# Side-chain preferences of a nanobody modelled against a putative phage head-tail adaptor

## The starting complex

The starting design was a nanobody of 115 residues, modelled against a putative phage head-tail adaptor, or possibly one domain of it.

Target sequence: MDTSRAPSFSVMGIIKKDNGIGGHIEKEEELFKIQGYLDLLTGDETNTNNAFIQESSHILISDYREDISNKNWIIDSKNNRYNIVLVDDPVSMHNHLEIYLKFIGEHNV

Starting nanobody: QVQLQESGGGLVQPGGSLRLSCAASGSLSSIDIIGWYRQPPGKQREWVATILRAGYTFYADSVKGRFAISRDNAKNTVYLQMNDLKPEDTAVYYCNAKNKSGNSWGQGTQVTVSS

All structures and outcomes described here were computed, and none was measured in an experiment. Residues are numbered sequentially along each chain, without an antibody numbering scheme.

The nanobody engaged a group of target strands and the adjoining loops. In its first binding loop, CDR1, Ser30 and Asp32 hydrogen-bonded to target Thr42. In CDR2, Leu52, Tyr56 and Phe58 covered a surface formed by target Met1, Tyr37 and Ile61. In CDR3, Lys98 paired with target Asp88 and Glu98, while Lys100 and Ser101 lay along the target loop from Leu41 to Glu45. Framework residues met the target around Val91 to His96.

Each mutant was compared with the parent sequence, meaning the best design available at that point. All changes were made in the nanobody.

## The binding loops across the target strands

The change I33L replaced a CDR1 isoleucine that rested on target Ile59. The mutant scored about level with the parent sequence and was not kept. Leucine still met Ile59 and also reached target Glu98, but the backbone hydrogen bonds from binder Ser30 and Lys100 to target Thr42 disappeared, so gains and losses may have cancelled.

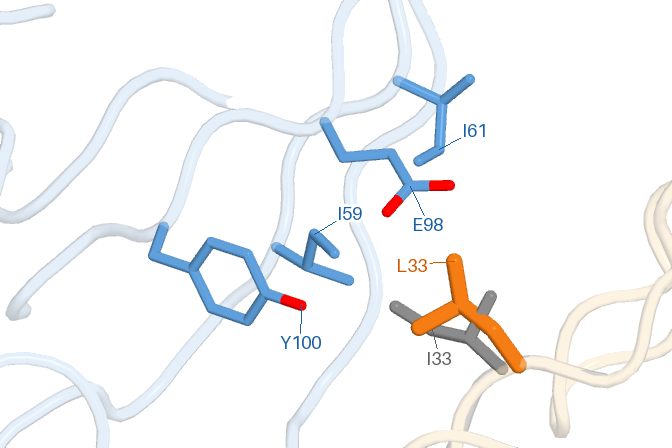
The I33L change beside target Ile59, Ile61, Glu98 and Tyr100, with the old side chain in gray, the new one in orange and target residues in blue. Only one of the repeated predictions is pictured each time, with dashes for its possible hydrogen bonds; some don't hold up in repeat predictions, and the text doesn't count them.

D32H and F58A were made together. Binder Asp32 had lain against target Leu41 and bonded to Thr42, while Phe58 had covered target Met1, Tyr37 and Ile61. This mutant scored below the parent sequence and was set aside. It could not be placed reliably on the target, leaving open whether the bulkier histidine, the loss of the phenyl ring or both were responsible.

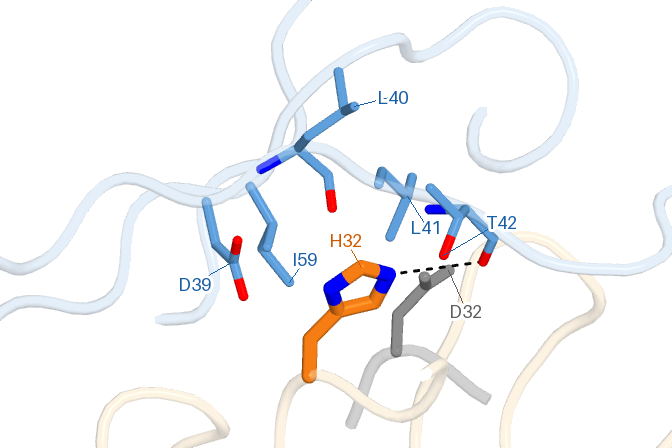
The D32H change with target Asp39, Leu40, Leu41, Thr42 and Ile59.

Another mutant combined R53K with F58V at that same ring. Binder Arg53 had touched target Thr42 and bonded through its backbone to Asp39. The score hardly moved, and the parent sequence stayed. Lysine kept the backbone bond and added a hydrogen bond to Thr42, while valine retained target Met1 and Tyr37 but not Ile61. An aromatic ring at position 58 therefore seemed dispensable in this pairing.

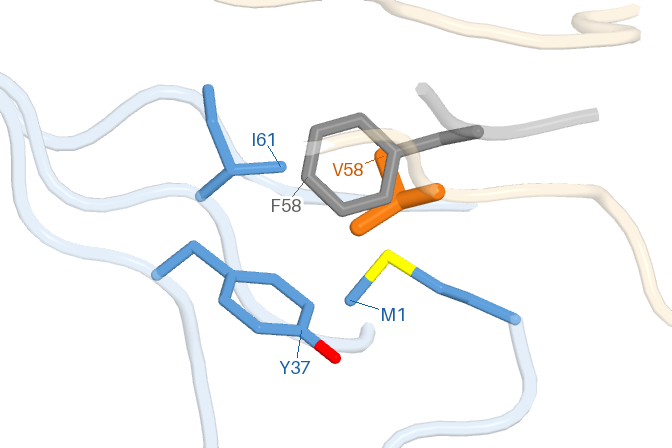
The F58V change with target Met1, Tyr37 and Ile61.

R53L alone put a nonpolar side chain in place of the arginine beside target Asp39 and Thr42. Predicted binding was essentially unchanged, and the change was not adopted. Leucine only grazed those residues, suggesting that the arginine contributed little in the starting pose.

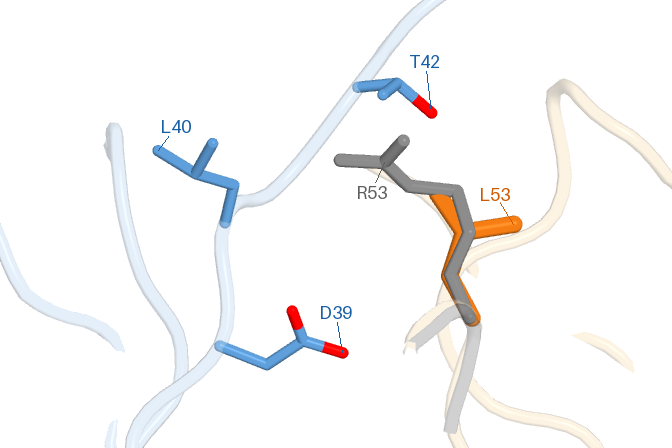
The R53L change with target Asp39, Leu40 and Thr42.

D32E lengthened the acidic side chain at target Leu41 and Thr42, and the accompanying Y56T removed a ring that had leaned on target Tyr37. The pair was expected to give a weaker binder and was discarded. No dependable pose emerged, so neither the longer reach nor the missing aromatic contact could be singled out.

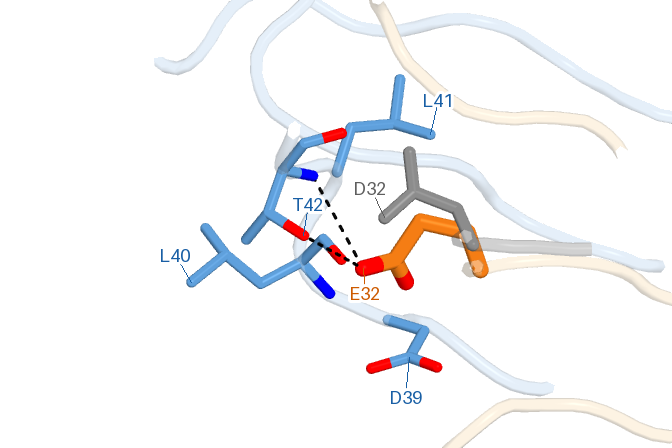
The D32E change with target Asp39, Leu40, Leu41 and Thr42.

In CDR3, K98L and N99L replaced the lysine salt-bridged to target Asp88 and Glu98 and an asparagine that skimmed target Thr42 and Gly43. The result fell below the parent sequence, which was retained. The binding position was uncertain. Leucine cannot pair with carboxylates, a plausible cost at position 98, although the neighbouring change may also have mattered.

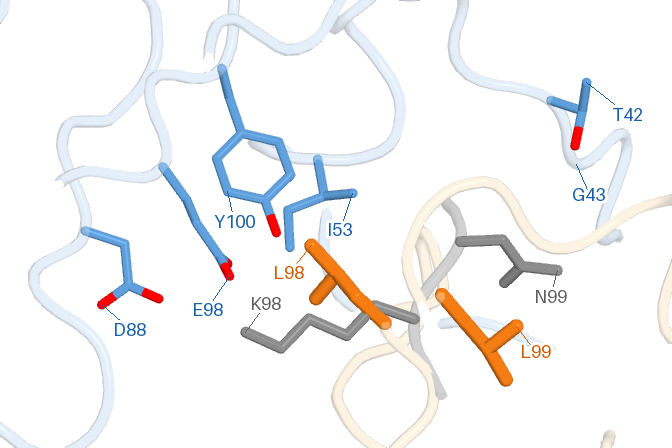
The K98L and N99L changes laid onto the parent pose, with target Thr42, Gly43, Ile53, Asp88, Glu98 and Tyr100.

Y56D and Y59W altered the CDR2 tyrosine resting on target Tyr37 and another that just brushed target Met1. This mutant scored lower than the parent sequence and was dropped. The model gave it no clear placement. A small charged group may suit an aromatic surface poorly, but its effect was not separated from that of the tryptophan.

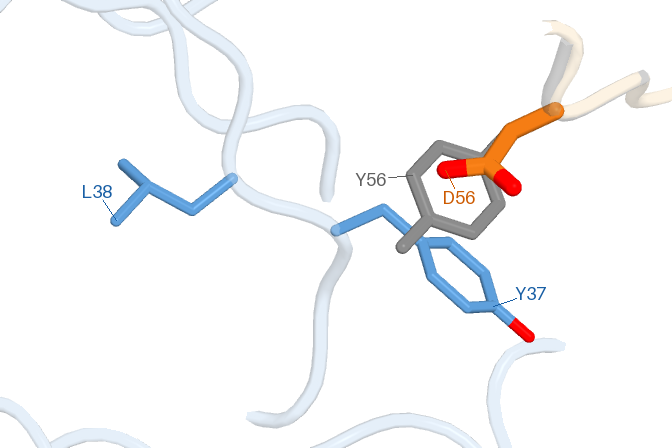
The Y56D change with target Tyr37 and Leu38.

## CDR1 and the segment from Asp39 to Thr42

D32N exchanged the carboxylate that contacted target Leu41 and Thr42 for an amide of nearly the same shape. The mutant scored far above the parent sequence and took its place. Asn32 hydrogen-bonded to target Asp39 and Thr42 and to the backbones of Leu40 and Thr42, while lying against Leu41 and Ile59. Binder Ile33 now reached target Ile61 and Glu98, and Leu52 reached target Tyr37, although Ala54 and Lys100 gave up some contacts. The likely explanation was that aspartate had placed a negative charge near Asp39, whereas asparagine could both donate and accept hydrogen bonds there without repulsion.

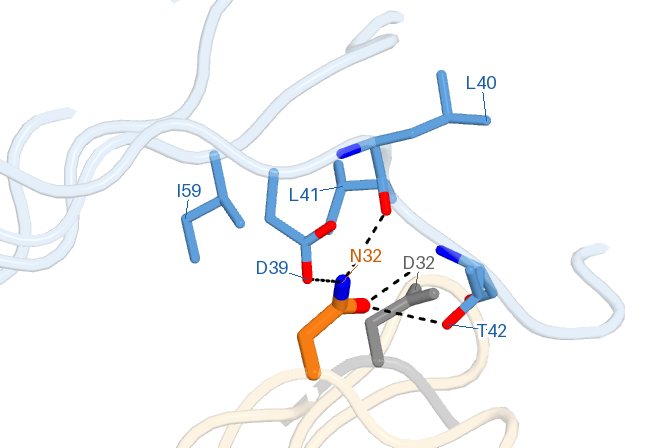
The D32N change with target Asp39, Leu40, Leu41, Thr42 and Ile59.

N32V replaced this hydrogen-bonding amide, together with Y56M at the ring facing target Tyr37. A much weaker binder was predicted, and neither change was kept. Methionine maintained the Tyr37 contact, whereas valine touched target Asp39 and Leu41 without any hydrogen bonds. That contrast pointed towards position 32, without isolating it.

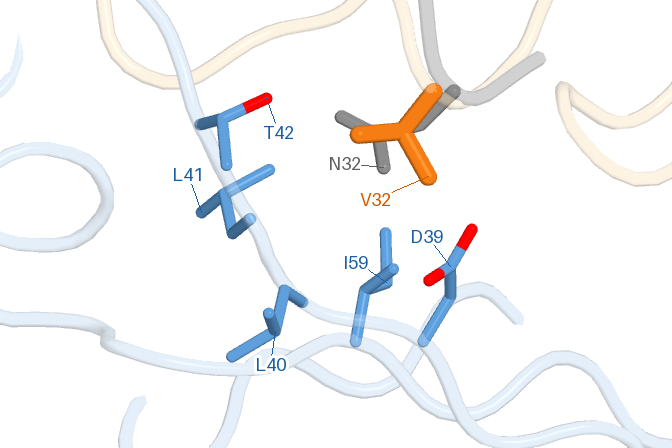
The N32V change with target Asp39, Leu40, Leu41, Thr42 and Ile59.

S30N was then paired with I33L. Binder Ser30 had bonded to target Thr42 through its backbone, and Ile33 now sat on target Ile61 and Glu98. The mutant scored above the parent sequence, and both changes were carried forward. Asn30 preserved the backbone bond, Leu33 spanned target Ile59 as well as Ile61 and Glu98, and binder Phe58 traded target Asp2 and Tyr37 for His96. Leucine may have filled the hydrophobic patch better once Asn32 was present, but its earlier neutral result and the simultaneous S30N left the credit unassigned.

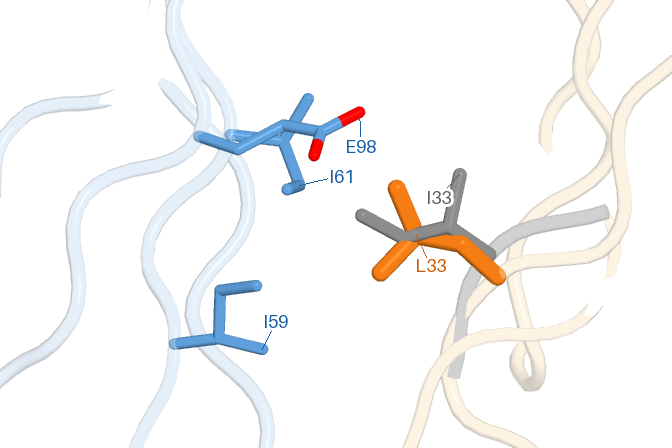
The I33L change with target Ile59, Ile61 and Glu98.

## Charged contacts and the interface margins

R53K was next made alone, in a parent sequence whose Arg53 formed a salt bridge with target Asp39 and rested on Thr42. It was expected to be a weaker binder and was not retained. Lysine preserved the salt bridge but lost Thr42, and binder Asn32 lost target Ile59. Since lysine and leucine had been tolerated earlier, arginine's broader end group apparently mattered only in the adjusted interface.

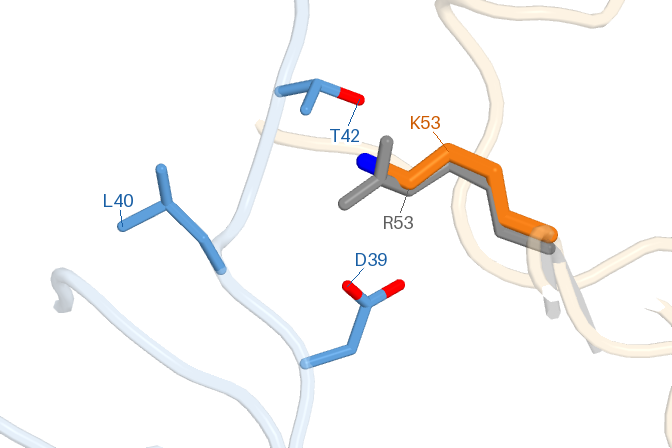
The R53K change with target Asp39, Leu40 and Thr42.

N30Y and N99Q enlarged the binder residue whose backbone bonded to target Thr42 and the one lying loosely near target Leu41 to Gly43 and Ile53. The mutant scored far below the parent sequence and was discarded. Tyr30 kept the bond and Gln99 remained peripheral. Binder Ser101 lost its bond to the target Asp44 backbone and Phe58 left His96, but other contacts formed, and these shifts did not readily explain so large a drop.

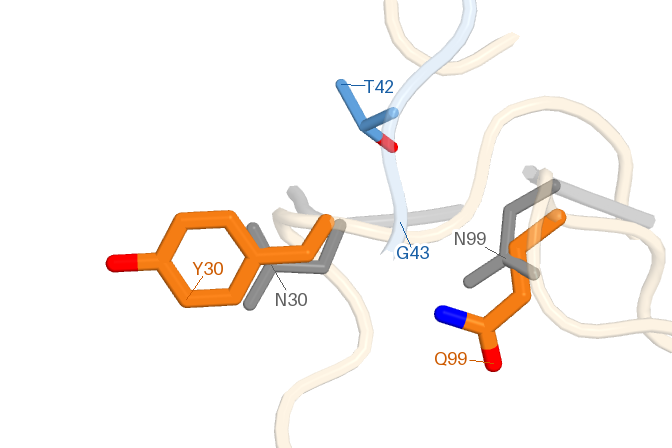
The N99Q and N30Y changes with target Thr42 and Gly43.

N30Q and N32Y replaced both CDR1 asparagines that bonded to target Thr42, the latter also bridging to Asp39 and Leu40. Predicted binding was much weaker, so the parent sequence stood. Gln30 made only glancing contact. Tyr32 lay on target Leu41 and Ile59 and bonded to target Tyr100, but lacked the former hydrogen bonds, while binder Leu33 lost target Ile61. The ring was probably too large for the site, though the glutamine may have contributed.

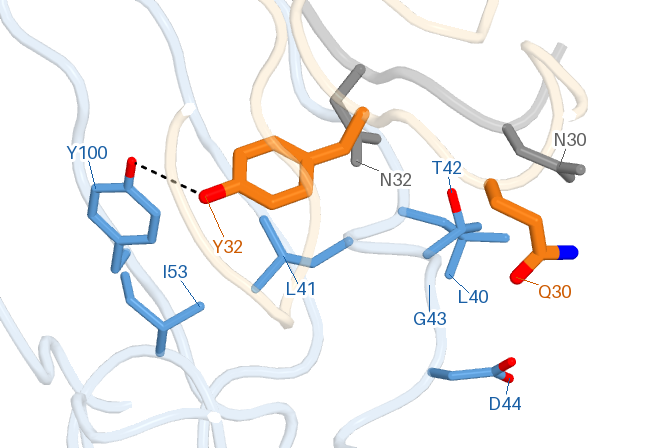
The N32Y and N30Q changes with target Leu40 to Asp44, Ile53 and Tyr100.

K98Q neutralized the binder lysine that formed a salt bridge with target Glu98. The mutant scored below the parent sequence and was not kept. Glutamine hydrogen-bonded to target Glu98 and Tyr100, and the framework contacts rearranged. Neutral hydrogen bonds seemingly could not replace a positive charge at this acidic patch, consistent with the earlier mutant containing Leu98.

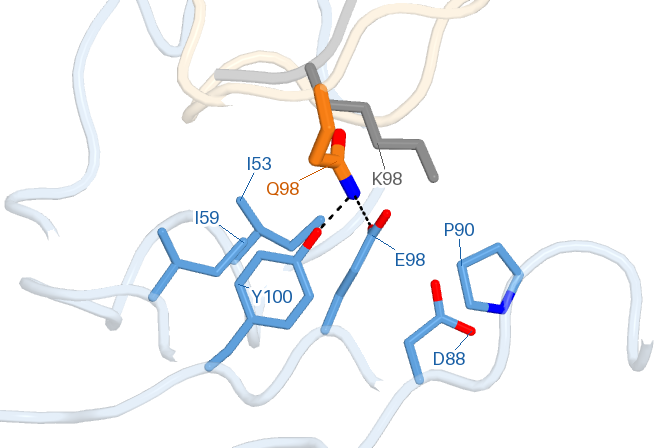
The K98Q change with target Ile53, Ile59, Asp88, Pro90, Glu98 and Tyr100.

F58W enlarged the ring covering target Met1, Ile61 and His96, while Y59R replaced a tyrosine with no persistent target contact. The score was comparable to that of the parent sequence, which was retained. Tryptophan kept those contacts and added a hydrogen bond to target Asn95, arginine stayed unengaged, and binder Leu33 lost target Ile59. As with valine earlier, position 58 appeared to accommodate a different hydrophobic size.

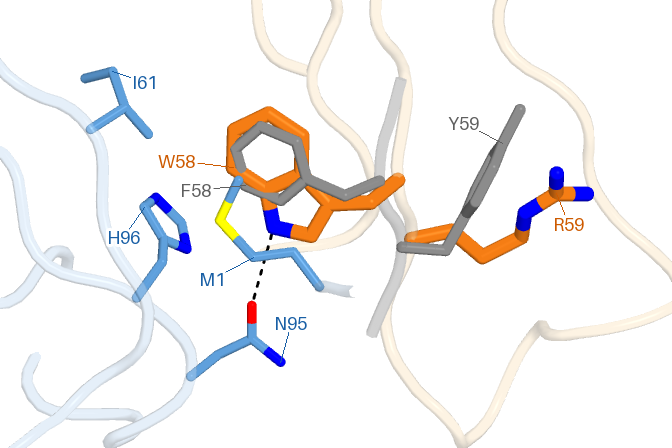
The F58W and Y59R changes with target Met1, Ile61, Asn95 and His96.

## Packing around Ile61 and Thr42

L52A shortened the CDR2 side chain lying on target Tyr37 and Ile61, and N99Y put a ring in place of the asparagine near the target's Thr42 loop. This mutant scored well below the parent sequence, a large loss, and was dropped. Alanine made no lasting contact, tyrosine only brushed target Thr42 and Ile53, and binder Lys100 lost its bond to the target Ser56 backbone. Lost hydrophobic packing was one plausible cause, but every mutant altered at position 99 had also scored lower.

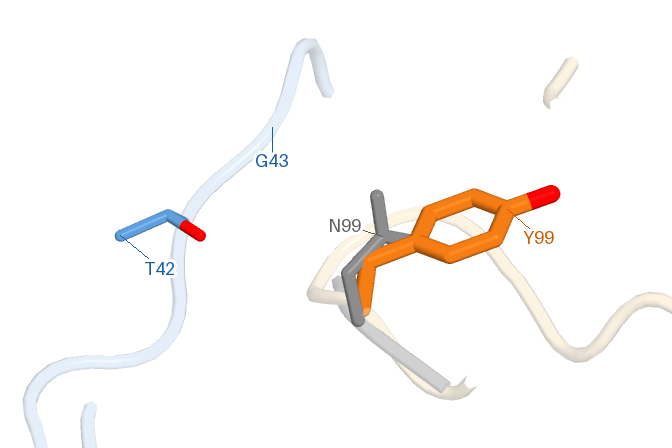
The N99Y change with target Thr42 and Gly43.

L52F alone introduced a larger side chain at the contact with target Tyr37 and Ile61. It was expected to bind more weakly than the parent sequence and was set aside. Phenylalanine kept both partners and reached target Asp39, but binder Leu33 lost target Ile59 and Phe58 lost His96. The ring may have displaced neighbouring contacts that leucine left intact.

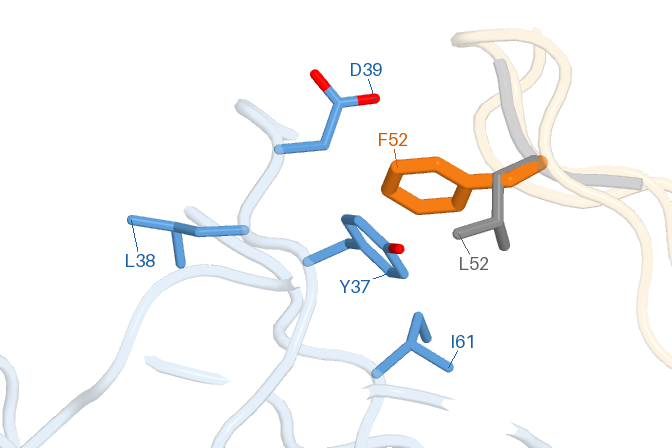
The L52F change with target Tyr37, Leu38, Asp39 and Ile61.

N32G removed the side chain that bonded to target Asp39, Leu40 and Thr42. The score fell far below that of the parent sequence, and asparagine was retained. Glycine scarcely reached Thr42, binder Leu33 lost target Ile61, and Leu52 lost target Tyr37. New contacts from binder Arg53 did not compensate. This single change suggested that removing the negative charge was insufficient and that the amide itself helped to seat the loops.

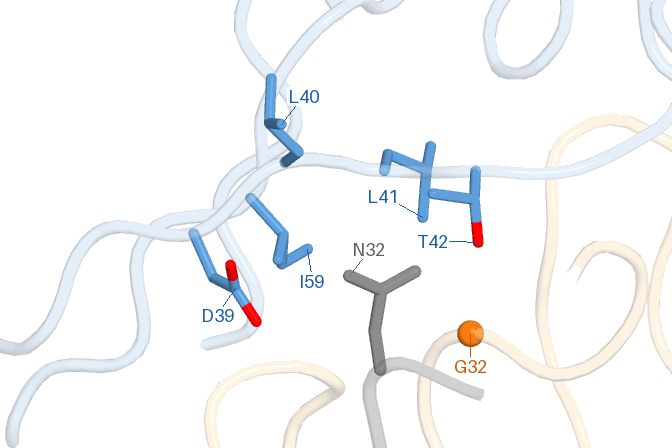
The N32G change with target Asp39, Leu40, Leu41, Thr42 and Ile59.

I31N made a CDR1 residue polar where it had only lightly touched target Thr42. The mutant scored much like the parent sequence and was not adopted. Asparagine was equally marginal, which probably explained the tolerance, although binder Leu33 lost target Ile59.

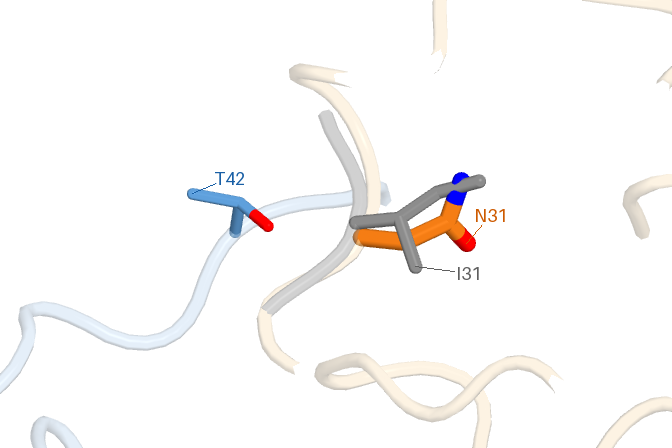
The I31N change with target Thr42.

## The resulting complex

The best design carried S30N, D32N and I33L. It scored far above the starting nanobody, and its interface was predicted with moderate confidence.

Final nanobody: QVQLQESGGGLVQPGGSLRLSCAASGSLSNINLIGWYRQPPGKQREWVATILRAGYTFYADSVKGRFAISRDNAKNTVYLQMNDLKPEDTAVYYCNAKNKSGNSWGQGTQVTVSS

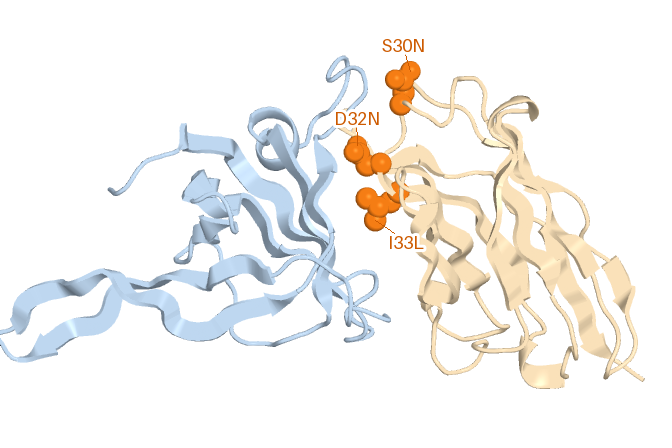
The whole final complex, with the target in pale blue, the nanobody in pale orange and the side chains that differ from the start as orange spheres.

## What the target asks of a binder

Above all, the predictions favored asparagine at binder position 32, a compact, neutral donor and acceptor for target Asp39, Leu40 and Thr42. Around it, they favored medium-sized aliphatic side chains: Leu33 over target Ile59 and Ile61, adopted jointly with Asn30, and Leu52 over target Tyr37 and Ile61. The target's acidic residues were best matched by binder Lys98 at Glu98 and, once CDR1 had been altered, by Arg53 at Asp39. Binder Lys100, Ser101 and the framework supplied further contacts, but were never varied.

Binder position 31 tolerated a polar residue, and position 58 accepted valine or tryptophan in paired changes. Tyr56 and Asn99 were replaced only in double mutants, all of which scored lower, so keeping them was the cautious reading. The predictions argued against an acidic, bulky, nonpolar or absent side chain at position 32, an aromatic ring at position 52 and the loss of positive charge at position 98.